# Mutating an antibody Fv against a Methylovorus DUF2171 protein

The starting design was an antibody Fv, made of heavy-chain (HC) and light-chain (LC) variable domains, and modelling could not place it reliably on its target, a DUF2171 domain-containing protein from Methylovorus. All structures and binding effects here were computed, and none was tested experimentally.

Target sequence: MSVSHAILPGMPVLSAQNTKVGTVDGLEGTNLIKLTKDEQGQHHYIPKDWVASTDNAEVKLSCDEKRAVSEWLTQPN

Starting design: VH: EVKLLESGPGLVAPSESLSITCTISGFSVSDHAISWIRQPPGKGLEWLGVIKADGKLNFNSLFKSRLSITRDNSKSQVFLEMDSLQTDDTAMYYCAKMASDGILDYWGQGTSVTVSS VL: EIVMTQSPKFMSTSIGDRVNITCKATQNVSFYLTWYQQKPGQSPQALIFLADIRNTGVPARFTGSGSGTDFTLTINNVKSEDLADYFCLQTNSKPLTFGSGTKLEIK

This is the structural model for those sequences.
Amino acid sequence: MSVSHAILPGMPVLSAQNTKVGTVDGLEGTNLIKLTKDEQGQHHYIPKDWVASTDNAEVKLSCDEKRAVSEWLTQPN
Amino acid sequence: EVKLLESGPGLVAPSESLSITCTISGFSVSDHAISWIRQPPGKGLEWLGVIKADGKLNFNSLFKSRLSITRDNSKSQVFLEMDSLQTDDTAMYYCAKMASDGILDYWGQGTSVTVSS
Amino acid sequence: EIVMTQSPKFMSTSIGDRVNITCKATQNVSFYLTWYQQKPGQSPQALIFLADIRNTGVPARFTGSGSGTDFTLTINNVKSEDLADYFCLQTNSKPLTFGSGTKLEIK
Repeated sequence: MSVSHAILPGMPVLSAQNTKVGTVDGLEGTNLIKLTKDEQGQHHYIPKDWVASTDNAEVKLSCDEKRAVSEWLTQPN
Repeated sequence: EVKLLESGPGLVAPSESLSITCTISGFSVSDHAISWIRQPPGKGLEWLGVIKADGKLNFNSLFKSRLSITRDNSKSQVFLEMDSLQTDDTAMYYCAKMASDGILDYWGQGTSVTVSS
Repeated sequence: EIVMTQSPKFMSTSIGDRVNITCKATQNVSFYLTWYQQKPGQSPQALIFLADIRNTGVPARFTGSGSGTDFTLTINNVKSEDLADYFCLQTNSKPLTFGSGTKLEIK
């Protein structure tokens, strides 16, 4: 991962195809990004390892939206 | 182990109200959305509405005027109320856990409600 | 509201056959499509979620495909225990809407 900028609350999180996965709520532990609540009121957690880029004030993931939604966590591990 | 169990009145007279309780174990009702679904005899499934993890509600507009959904977090229970029942409200009623991606991943066994005089 | 049109409504098949069940949406639902199996006297069980991801414990002979508006559940090598109603659910938009259902009967 070649991340050159901080991951900050409010940044959009986009799939590799630029579809919206969520919005940064903060960091969780050393290896997770906590997302703001979804339409069901649930927080999700994604690995920092998924981040391909933080350019343009966006968190761009290396995976597509379907993989992100199928693998993201509902609780920190 | 995730479990949901519906408990309802069985038989309801026309124009009366229905009250069904969904009792939940294996997860916190404040962490996941709970949906209500019904299945009339020999027919397809109808989504009634949802109480979200934060307590906000969303109803199917076909039923919105007659429905109320509430919960009691300390008892791990979600409640469905439906007013002005008619015979075509006869159905199996289910509660279901909504997964983070909107999927109904765990369903209760259902409770049968018959609307008849 | 997004209408999910499922076909066939009824199918009679033999053990060992391959069965295709389709759902068509009136609007794009992306991959937010779940397939359910409801055996007689039981509550629905999720088979395939997110269009093509098999739920834990579901045999590999069940596969899902499609995206957008056209989706297919395929059952290869049908077995006697596959006697059930099958239906789809879109969760892209509220209200959540179910397909009309397919009753699968085994000869």

Numbering runs sequentially along each chain rather than by an antibody scheme. Binder residues carry HC or LC, and the rest belong to the target. Each mutant was built on, and compared with, the current lead, initially the starting design.

## Mutant 1: HC H32→Y and HC G102→R

HC H32→Y in CDR-H1 with HC G102→R in CDR-H3 was flagged as a predicted affinity loss. The mutations introduced a larger aromatic ring and a long, positive side chain. Neither parent nor mutant settled into a dependable position, so no contacts could explain the decline. The starting design remained the current lead.

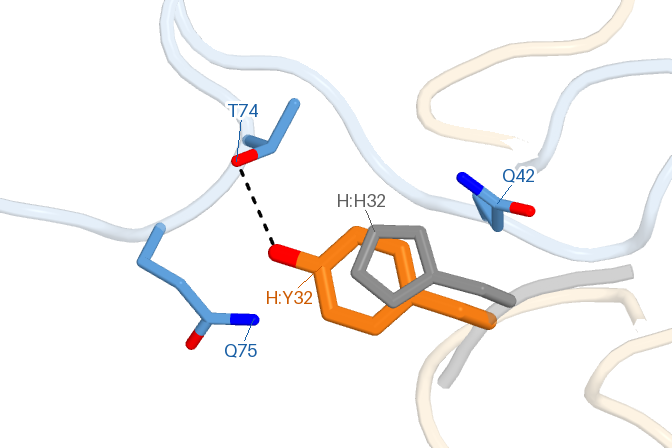
HC H32→Y near target Q42, T74 and Q75, with the old side chain in gray, the new one in orange and target residues in blue. Here and below, any dashes link polar atoms that lie close in one sampled model; the text counts only contacts that most of the models share.

## Mutant 2: HC A53→I and HC S100→G

Predicted affinity following HC A53→I in CDR-H2 and HC S100→G in CDR-H3 turned out higher. A defined binding mode emerged. HC I53 made a backbone-to-backbone hydrogen bond with Q40 and rested against G41 and Q42, all in a target loop, while the HC G100 backbone hydrogen-bonded to H44 on a strand.

Isoleucine offered more packing surface, and glycine may have let CDR-H3 bend toward the target, but their contributions could not be separated. Both were carried forward.

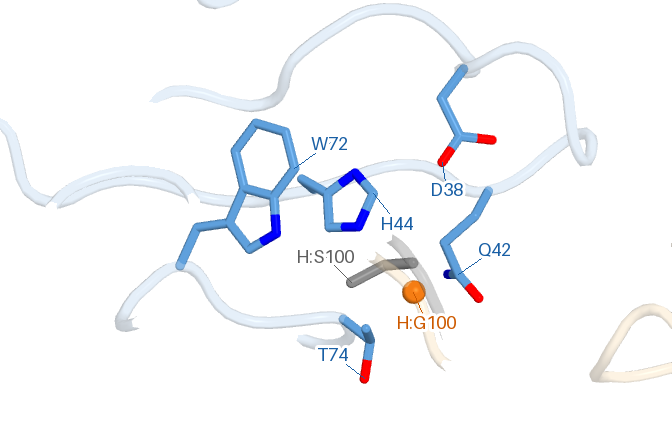
HC S100→G with target D38, Q42, H44, W72 and T74.

## Mutant 3: HC H32→Y and HC G102→R on the new lead

With the current lead as reference, modelled affinity following HC H32→Y and HC G102→R increased. HC H32 had made no lasting contact, whereas the tyrosine lay against target Q42 and T74 and hydrogen-bonded to T74. HC G102 had grazed Q40, and the arginine held no persistent contact.

Nearby, HC G100 lost its bond to H44. HC D101 moved against D38, gaining a backbone hydrogen bond but bringing like charges together. The same pair had hurt the starting design, which suggested that it needed an established binding mode to be useful. Both mutations were kept.

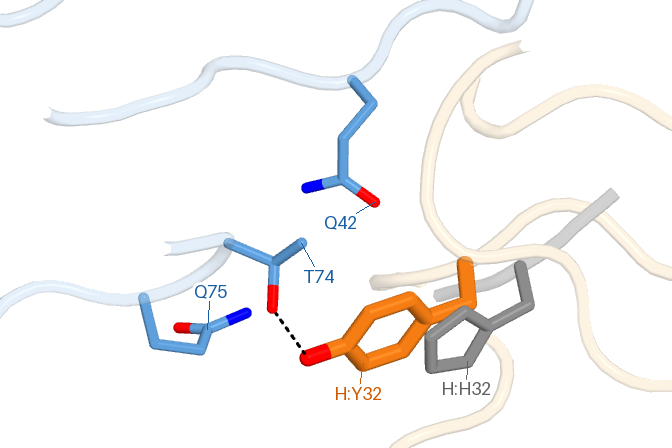
HC H32→Y beside target Q42, T74 and Q75.

## Mutant 4: HC I53→A and LC L96→F

HC I53→A with LC L96→F in CDR-L3 was flagged as a large predicted affinity loss. HC I53 had been bonded to the Q40 backbone and had covered G41 and Q42, while LC L96 had not engaged the target. The mutant could no longer be placed reliably. Trimming the isoleucine may have removed support that this particular lead needed, though the phenylalanine could also have contributed. Neither mutation was kept.

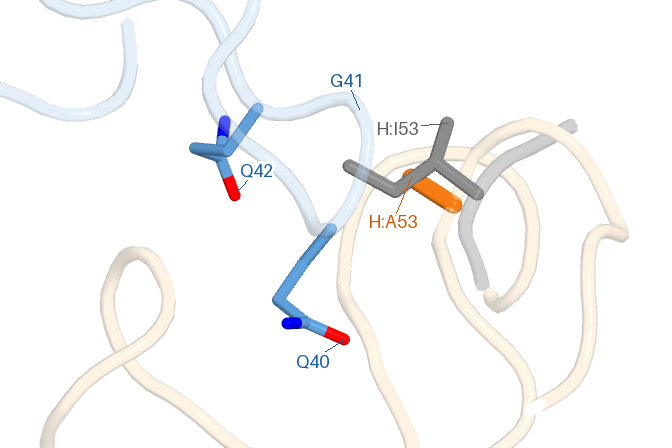
HC I53→A near target Q40, G41 and Q42, with the mutant laid onto the earlier design's pose.

## Mutant 5: HC I53→A and HC A99→S

Computed affinity following HC I53→A and HC A99→S turned out far lower. HC A99, in CDR-H3, had only brushed target T74, and serine added just a hydroxyl. The binding mode nevertheless became uncertain again. Suspicion fell on the recurring loss of isoleucine packing, although that mutation had not been tested alone. The current lead stood.

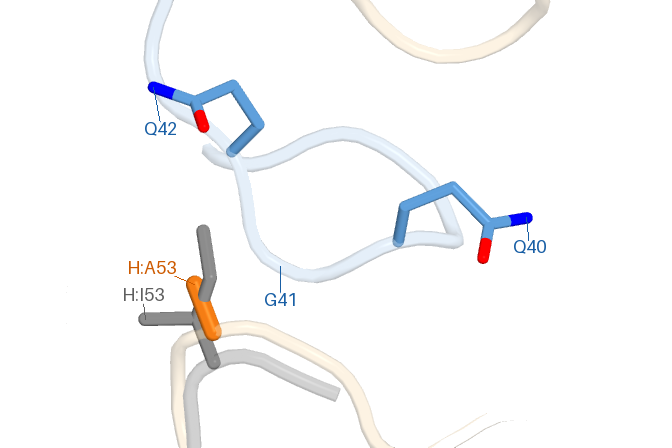
HC I53→A with target Q40, G41 and Q42.

## Mutant 6: HC I53→A and HC M98→L

Against the current lead, predicted affinity following HC I53→A and HC M98→L decreased sharply. HC M98, in CDR-H3, had leaned on target Q40, so both mutations altered residues touching the same loop. Leucine preserved the hydrophobic character, yet no dependable complex formed. This lead appeared to tolerate HC A53 poorly with any of the partners tried so far, and the pair was dropped.

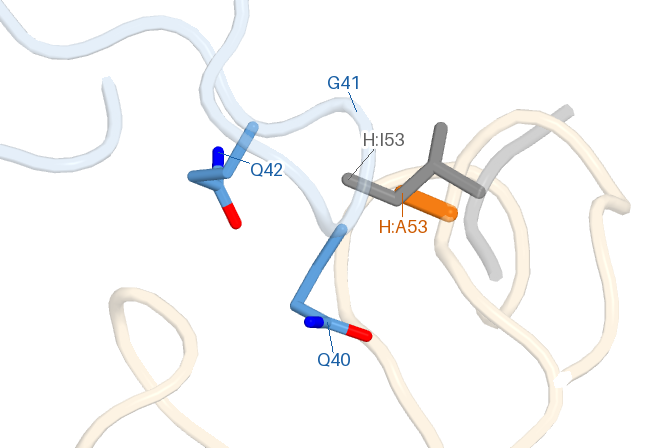
HC I53→A by target Q40, G41 and Q42, with the mutant superposed on the earlier design's pose.

## Mutant 7: HC I53→A, HC M98→L and HC D101→Q

The combination of HC I53→A, HC M98→L and HC D101→Q was flagged as a predicted affinity gain. It differed from mutant 6 only at HC 101 in CDR-H3, which isolated the glutamine as the rescue.

HC D101 had hydrogen-bonded to D38, E39 and Q40, but its negative charge sat close to the acidic D38 and E39. Neutral HC Q101 took up a different site, bonding to the backbones of V69 and W72 and resting on S70, around the end of a target helix. Relief of repulsion and an amide able to donate hydrogen bonds plausibly both helped.

HC A53 retained the Q40 backbone bond and the G41 contact, though not Q42, so isoleucine was not essential. HC L98 stayed against Q40. HC G100 gained a backbone bond to W72, HC D31 packed against Q75, and HC D54 reached G41. HC Y32 gave up its Q42 contact and T74 hydrogen bond, and HC A33 left Q40. All three mutations went forward.

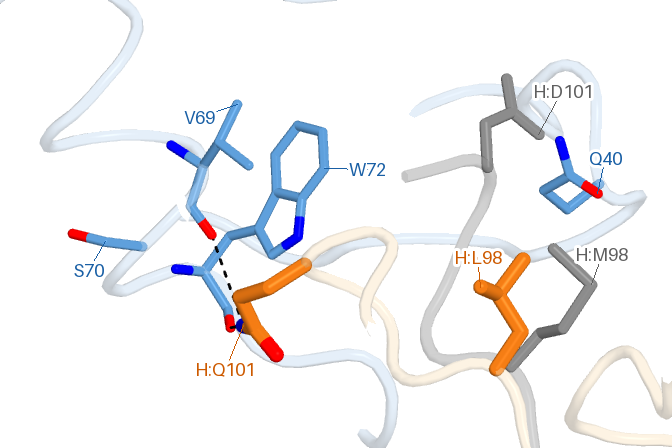
HC D101→Q and HC M98→L with target Q40, V69, S70 and W72, the old binder laid onto the new pose.

## Mutant 8: HC D31→T and HC A99→H

Modelled affinity following HC D31→T in CDR-H1 and HC A99→H turned out much lower. Threonine still touched target Q75 but lacked the aspartate's hydrogen bond. Histidine, like the alanine before it, only skimmed Q42.

HC Q101 exchanged its bond to the W72 backbone for one to the S70 backbone, and HC L98 gained a backbone bond to Q42. The missing Q75 bond or a bulky residue disturbing CDR-H3 could have caused the drop. Both mutations were discarded.

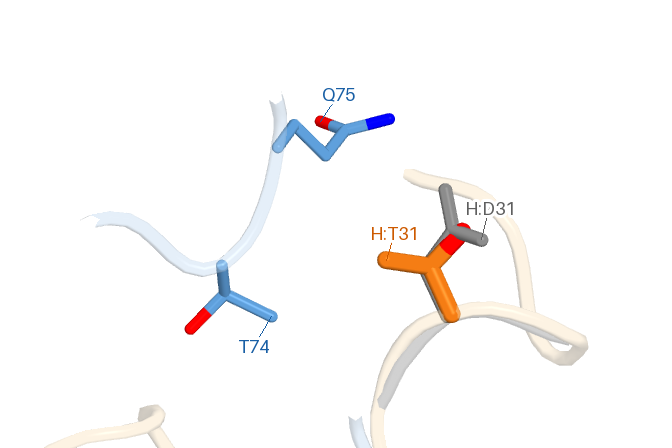
HC D31→T beside target T74 and Q75.

## Mutant 9: HC Y32→T and LC F31→V

Relative to the current lead, expected affinity following HC Y32→T and LC F31→V fell steeply. HC Y32 had rested on target T74, and LC F31 in CDR-L1 had lain across E65 and K66 on the helix. With both rings replaced by short, branched side chains, the binder had no well-defined position. The smaller residues probably could not span those gaps, though the cost of each was unresolved. The lead kept its rings.

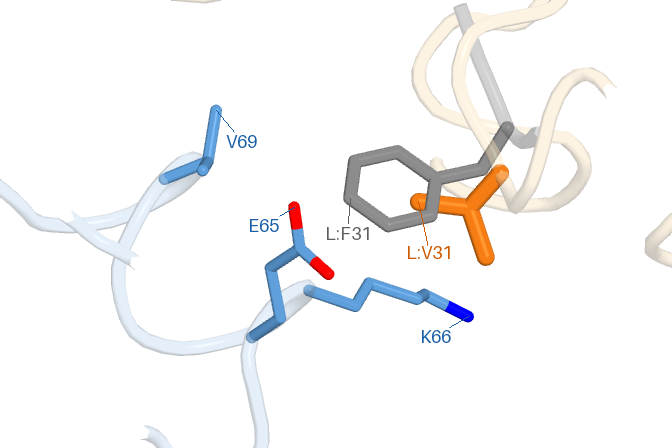
LC F31→V near target E65, K66 and V69.

## Mutant 10: HC L98→H

HC L98→H alone was flagged as a large predicted affinity loss. Leucine had sat snugly against target Q40, whereas histidine made only glancing contact. HC D31 lost its packing against Q75, HC D54 left G41, and HC Q101 lost its bond to the V69 backbone.

New contacts from HC Y32 to Q42 and from LC Y32 to E65 did not compensate. A flat, polar ring apparently fitted this spot less well than an aliphatic side chain, and leucine stayed.

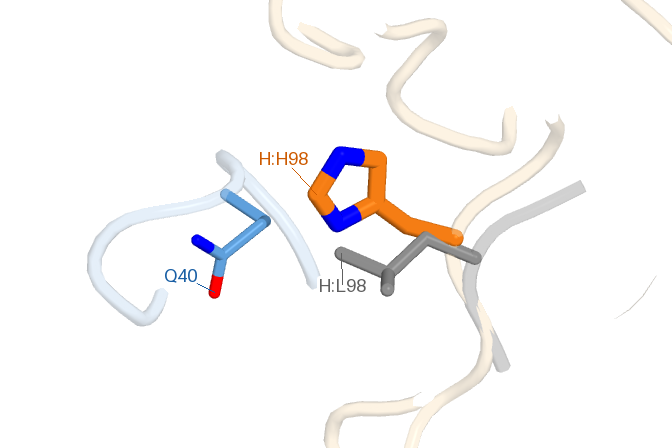
HC L98→H next to target Q40.

## Mutant 11: HC L98→R and LC I53→G

Predicted affinity following HC L98→R and LC I53→G turned out far lower. Arginine maintained the packing against target Q40 and added a hydrogen bond to it. In CDR-L2, however, glycine gave up the isoleucine's contact with K66, and LC L50 came away from V69.

HC Q101 traded its V69 backbone bond for packing against that residue, while HC D31 lost its Q75 packing and gained a backbone bond to Q42. A looser grip on the helix or a poorly accommodated charge could each explain the result. Neither mutation was retained.

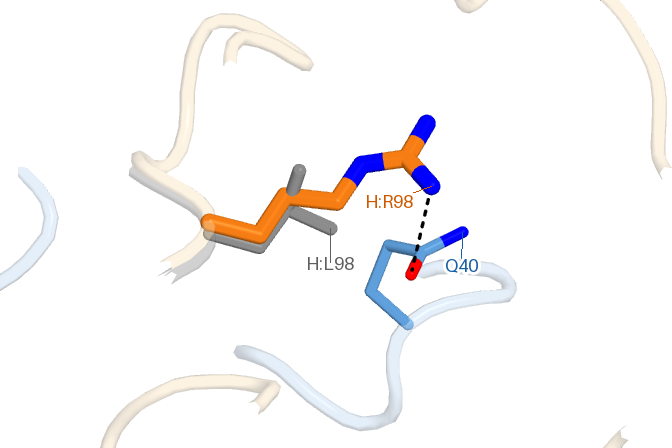
HC L98→R next to target Q40.

## Mutant 12: HC A99→S

Computed affinity following HC A99→S increased over that of the current lead. Serine, like alanine, made only marginal contact with target Q42, but neighbouring HC L98 gained a backbone hydrogen bond to that residue.

The benefit was probably indirect, through the shape of CDR-H3. That bond had also appeared in mutant 8, and the serine in mutant 5, so neither guaranteed a gain in other surroundings. The serine was carried forward.

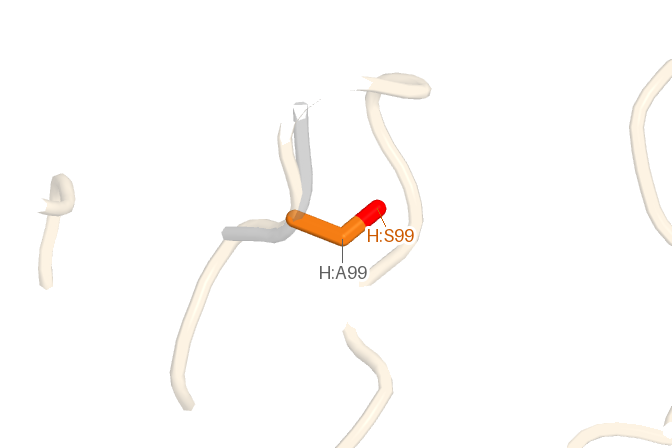
HC A99→S, with no target residue close enough to be drawn.

## Mutant 13: LC N55→M and LC L96→F

LC N55→M in CDR-L2 with LC L96→F was flagged as a predicted affinity gain. LC 55 had no lasting target contact before or after, and LC F96 just reached Q40, which the leucine had not. These contacts did little to explain the improvement, and better packing within the Fv was only a possibility. Both mutations joined the current lead.

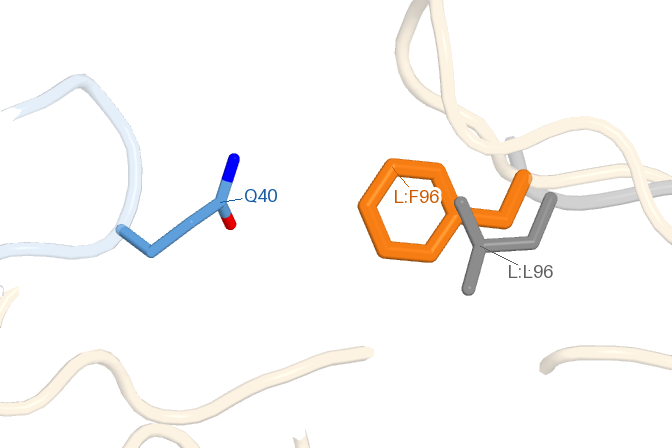
LC L96→F near target Q40.

## Mutant 14: HC V29→I and LC Y32→W

Modelled affinity following HC V29→I in CDR-H1 and LC Y32→W in CDR-L1 turned out higher. LC Y32 had only grazed target E65 and V69. The broader tryptophan settled against V69, and HC Q101 gained packing there too.

HC 29 made no sustained target contact in either form. Fuller burial of the hydrophobic V69 was the likelier explanation, although the tryptophan was not tested alone. Both mutations were kept.

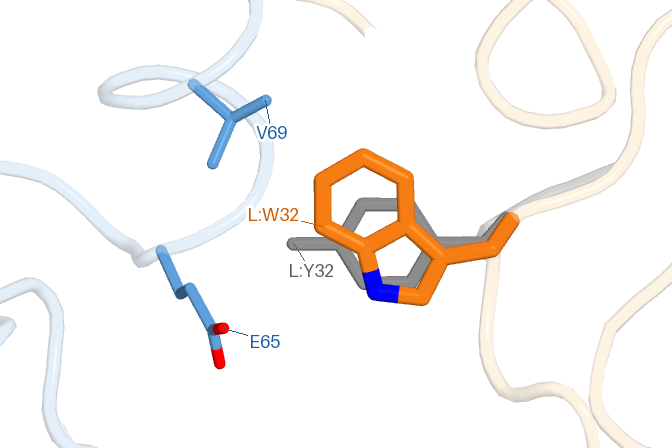
LC Y32→W beside target E65 and V69.

## Mutant 15: LC F31→D, LC L50→M and LC F96→L

Compared with the current lead, predicted affinity following LC F31→D, LC L50→M and LC F96→L dropped sharply. LC F31 had covered target E65 and K66. LC L50, in CDR-L2, had packed against V69 and S70 and made a backbone hydrogen bond to K66, while LC F96 had lightly touched Q40.

The mutant lost its defined binding mode. Aspartate removed a ring and could have put negative charge near E65, and the more flexible methionine may have held the helix less firmly. No single mutation could be blamed, and all were rejected.

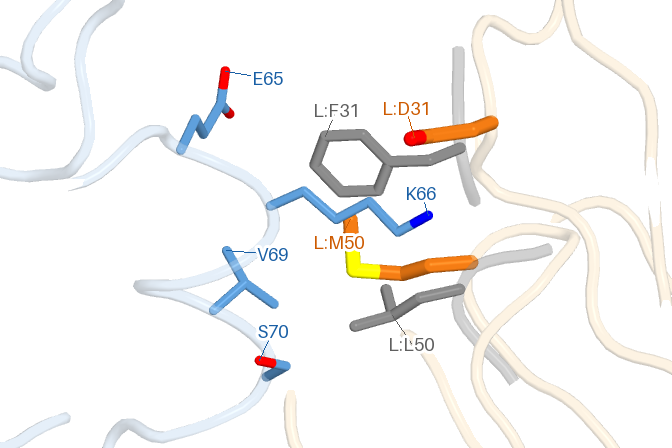
LC L50→M and LC F31→D near target E65, K66, V69 and S70, with the mutant laid onto the earlier design's pose.

## The final design

Mutant 14 was the best design overall, with a confidently modelled interface and far better predicted binding than the start. It carried HC V29→I, H32→Y, M98→L, A99→S, S100→G, D101→Q and G102→R, plus LC Y32→W, N55→M and L96→F. HC 53 had returned to alanine.

Final design: VH: EVKLLESGPGLVAPSESLSITCTISGFSISDYAISWIRQPPGKGLEWLGVIKADGKLNFNSLFKSRLSITRDNSKSQVFLEMDSLQTDDTAMYYCAKLSGQRILDYWGQGTSVTVSS VL: EIVMTQSPKFMSTSIGDRVNITCKATQNVSFWLTWYQQKPGQSPQALIFLADIRMTGVPARFTGSGSGTDFTLTINNVKSEDLADYFCLQTNSKPFTFGSGTKLEIK

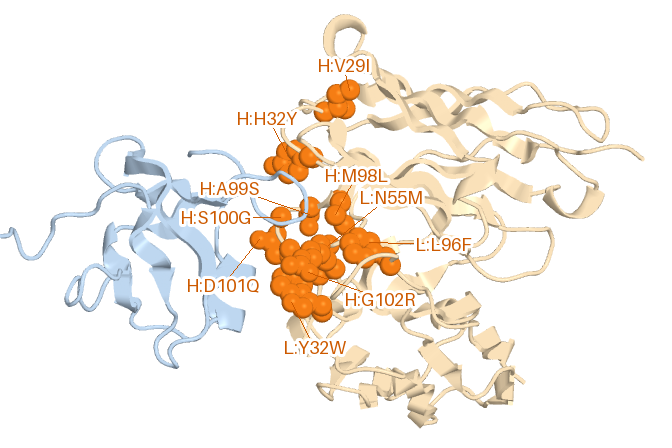
The whole final complex, with the target in pale blue, the binder in pale orange and side chains that differ from the start as orange spheres.

## What the predictions favored for this target

At the target's E39–Q42 loop, the predictions favored backbone hydrogen bonds supported by aliphatic packing. HC A53 bonded to the Q40 backbone, and HC L98 rested on Q40 while its backbone bonded to Q42. HC K52 and LC K94, never varied, reached the E39 backbone, a chemically sensible place for positive side chains.

On the helix, the predictions favored substantial hydrophobic side chains: LC F31 over E65 and K66, LC I53 against K66, and LC W32 and LC L50 around V69. LC D52 added a salt bridge to K66. Beyond the helix, the preferred arrangement was small residues at HC 99 and 100, a neutral amide at HC 101 bonding to the V69 and W72 backbones, an aromatic HC Y32 against T74 and Q75, and HC D31 hydrogen-bonded to Q75.

The clearest things to avoid were aspartate at HC 101, which sat near the acidic D38 and E39, and histidine at HC 98. Shrinking the aromatic or helix-facing residues, putting arginine at HC 98 and enlarging HC 99 were also disfavored, though only in combination with other mutations. Several mutations fared differently in different backgrounds, so these predicted preferences applied best to the final binding mode.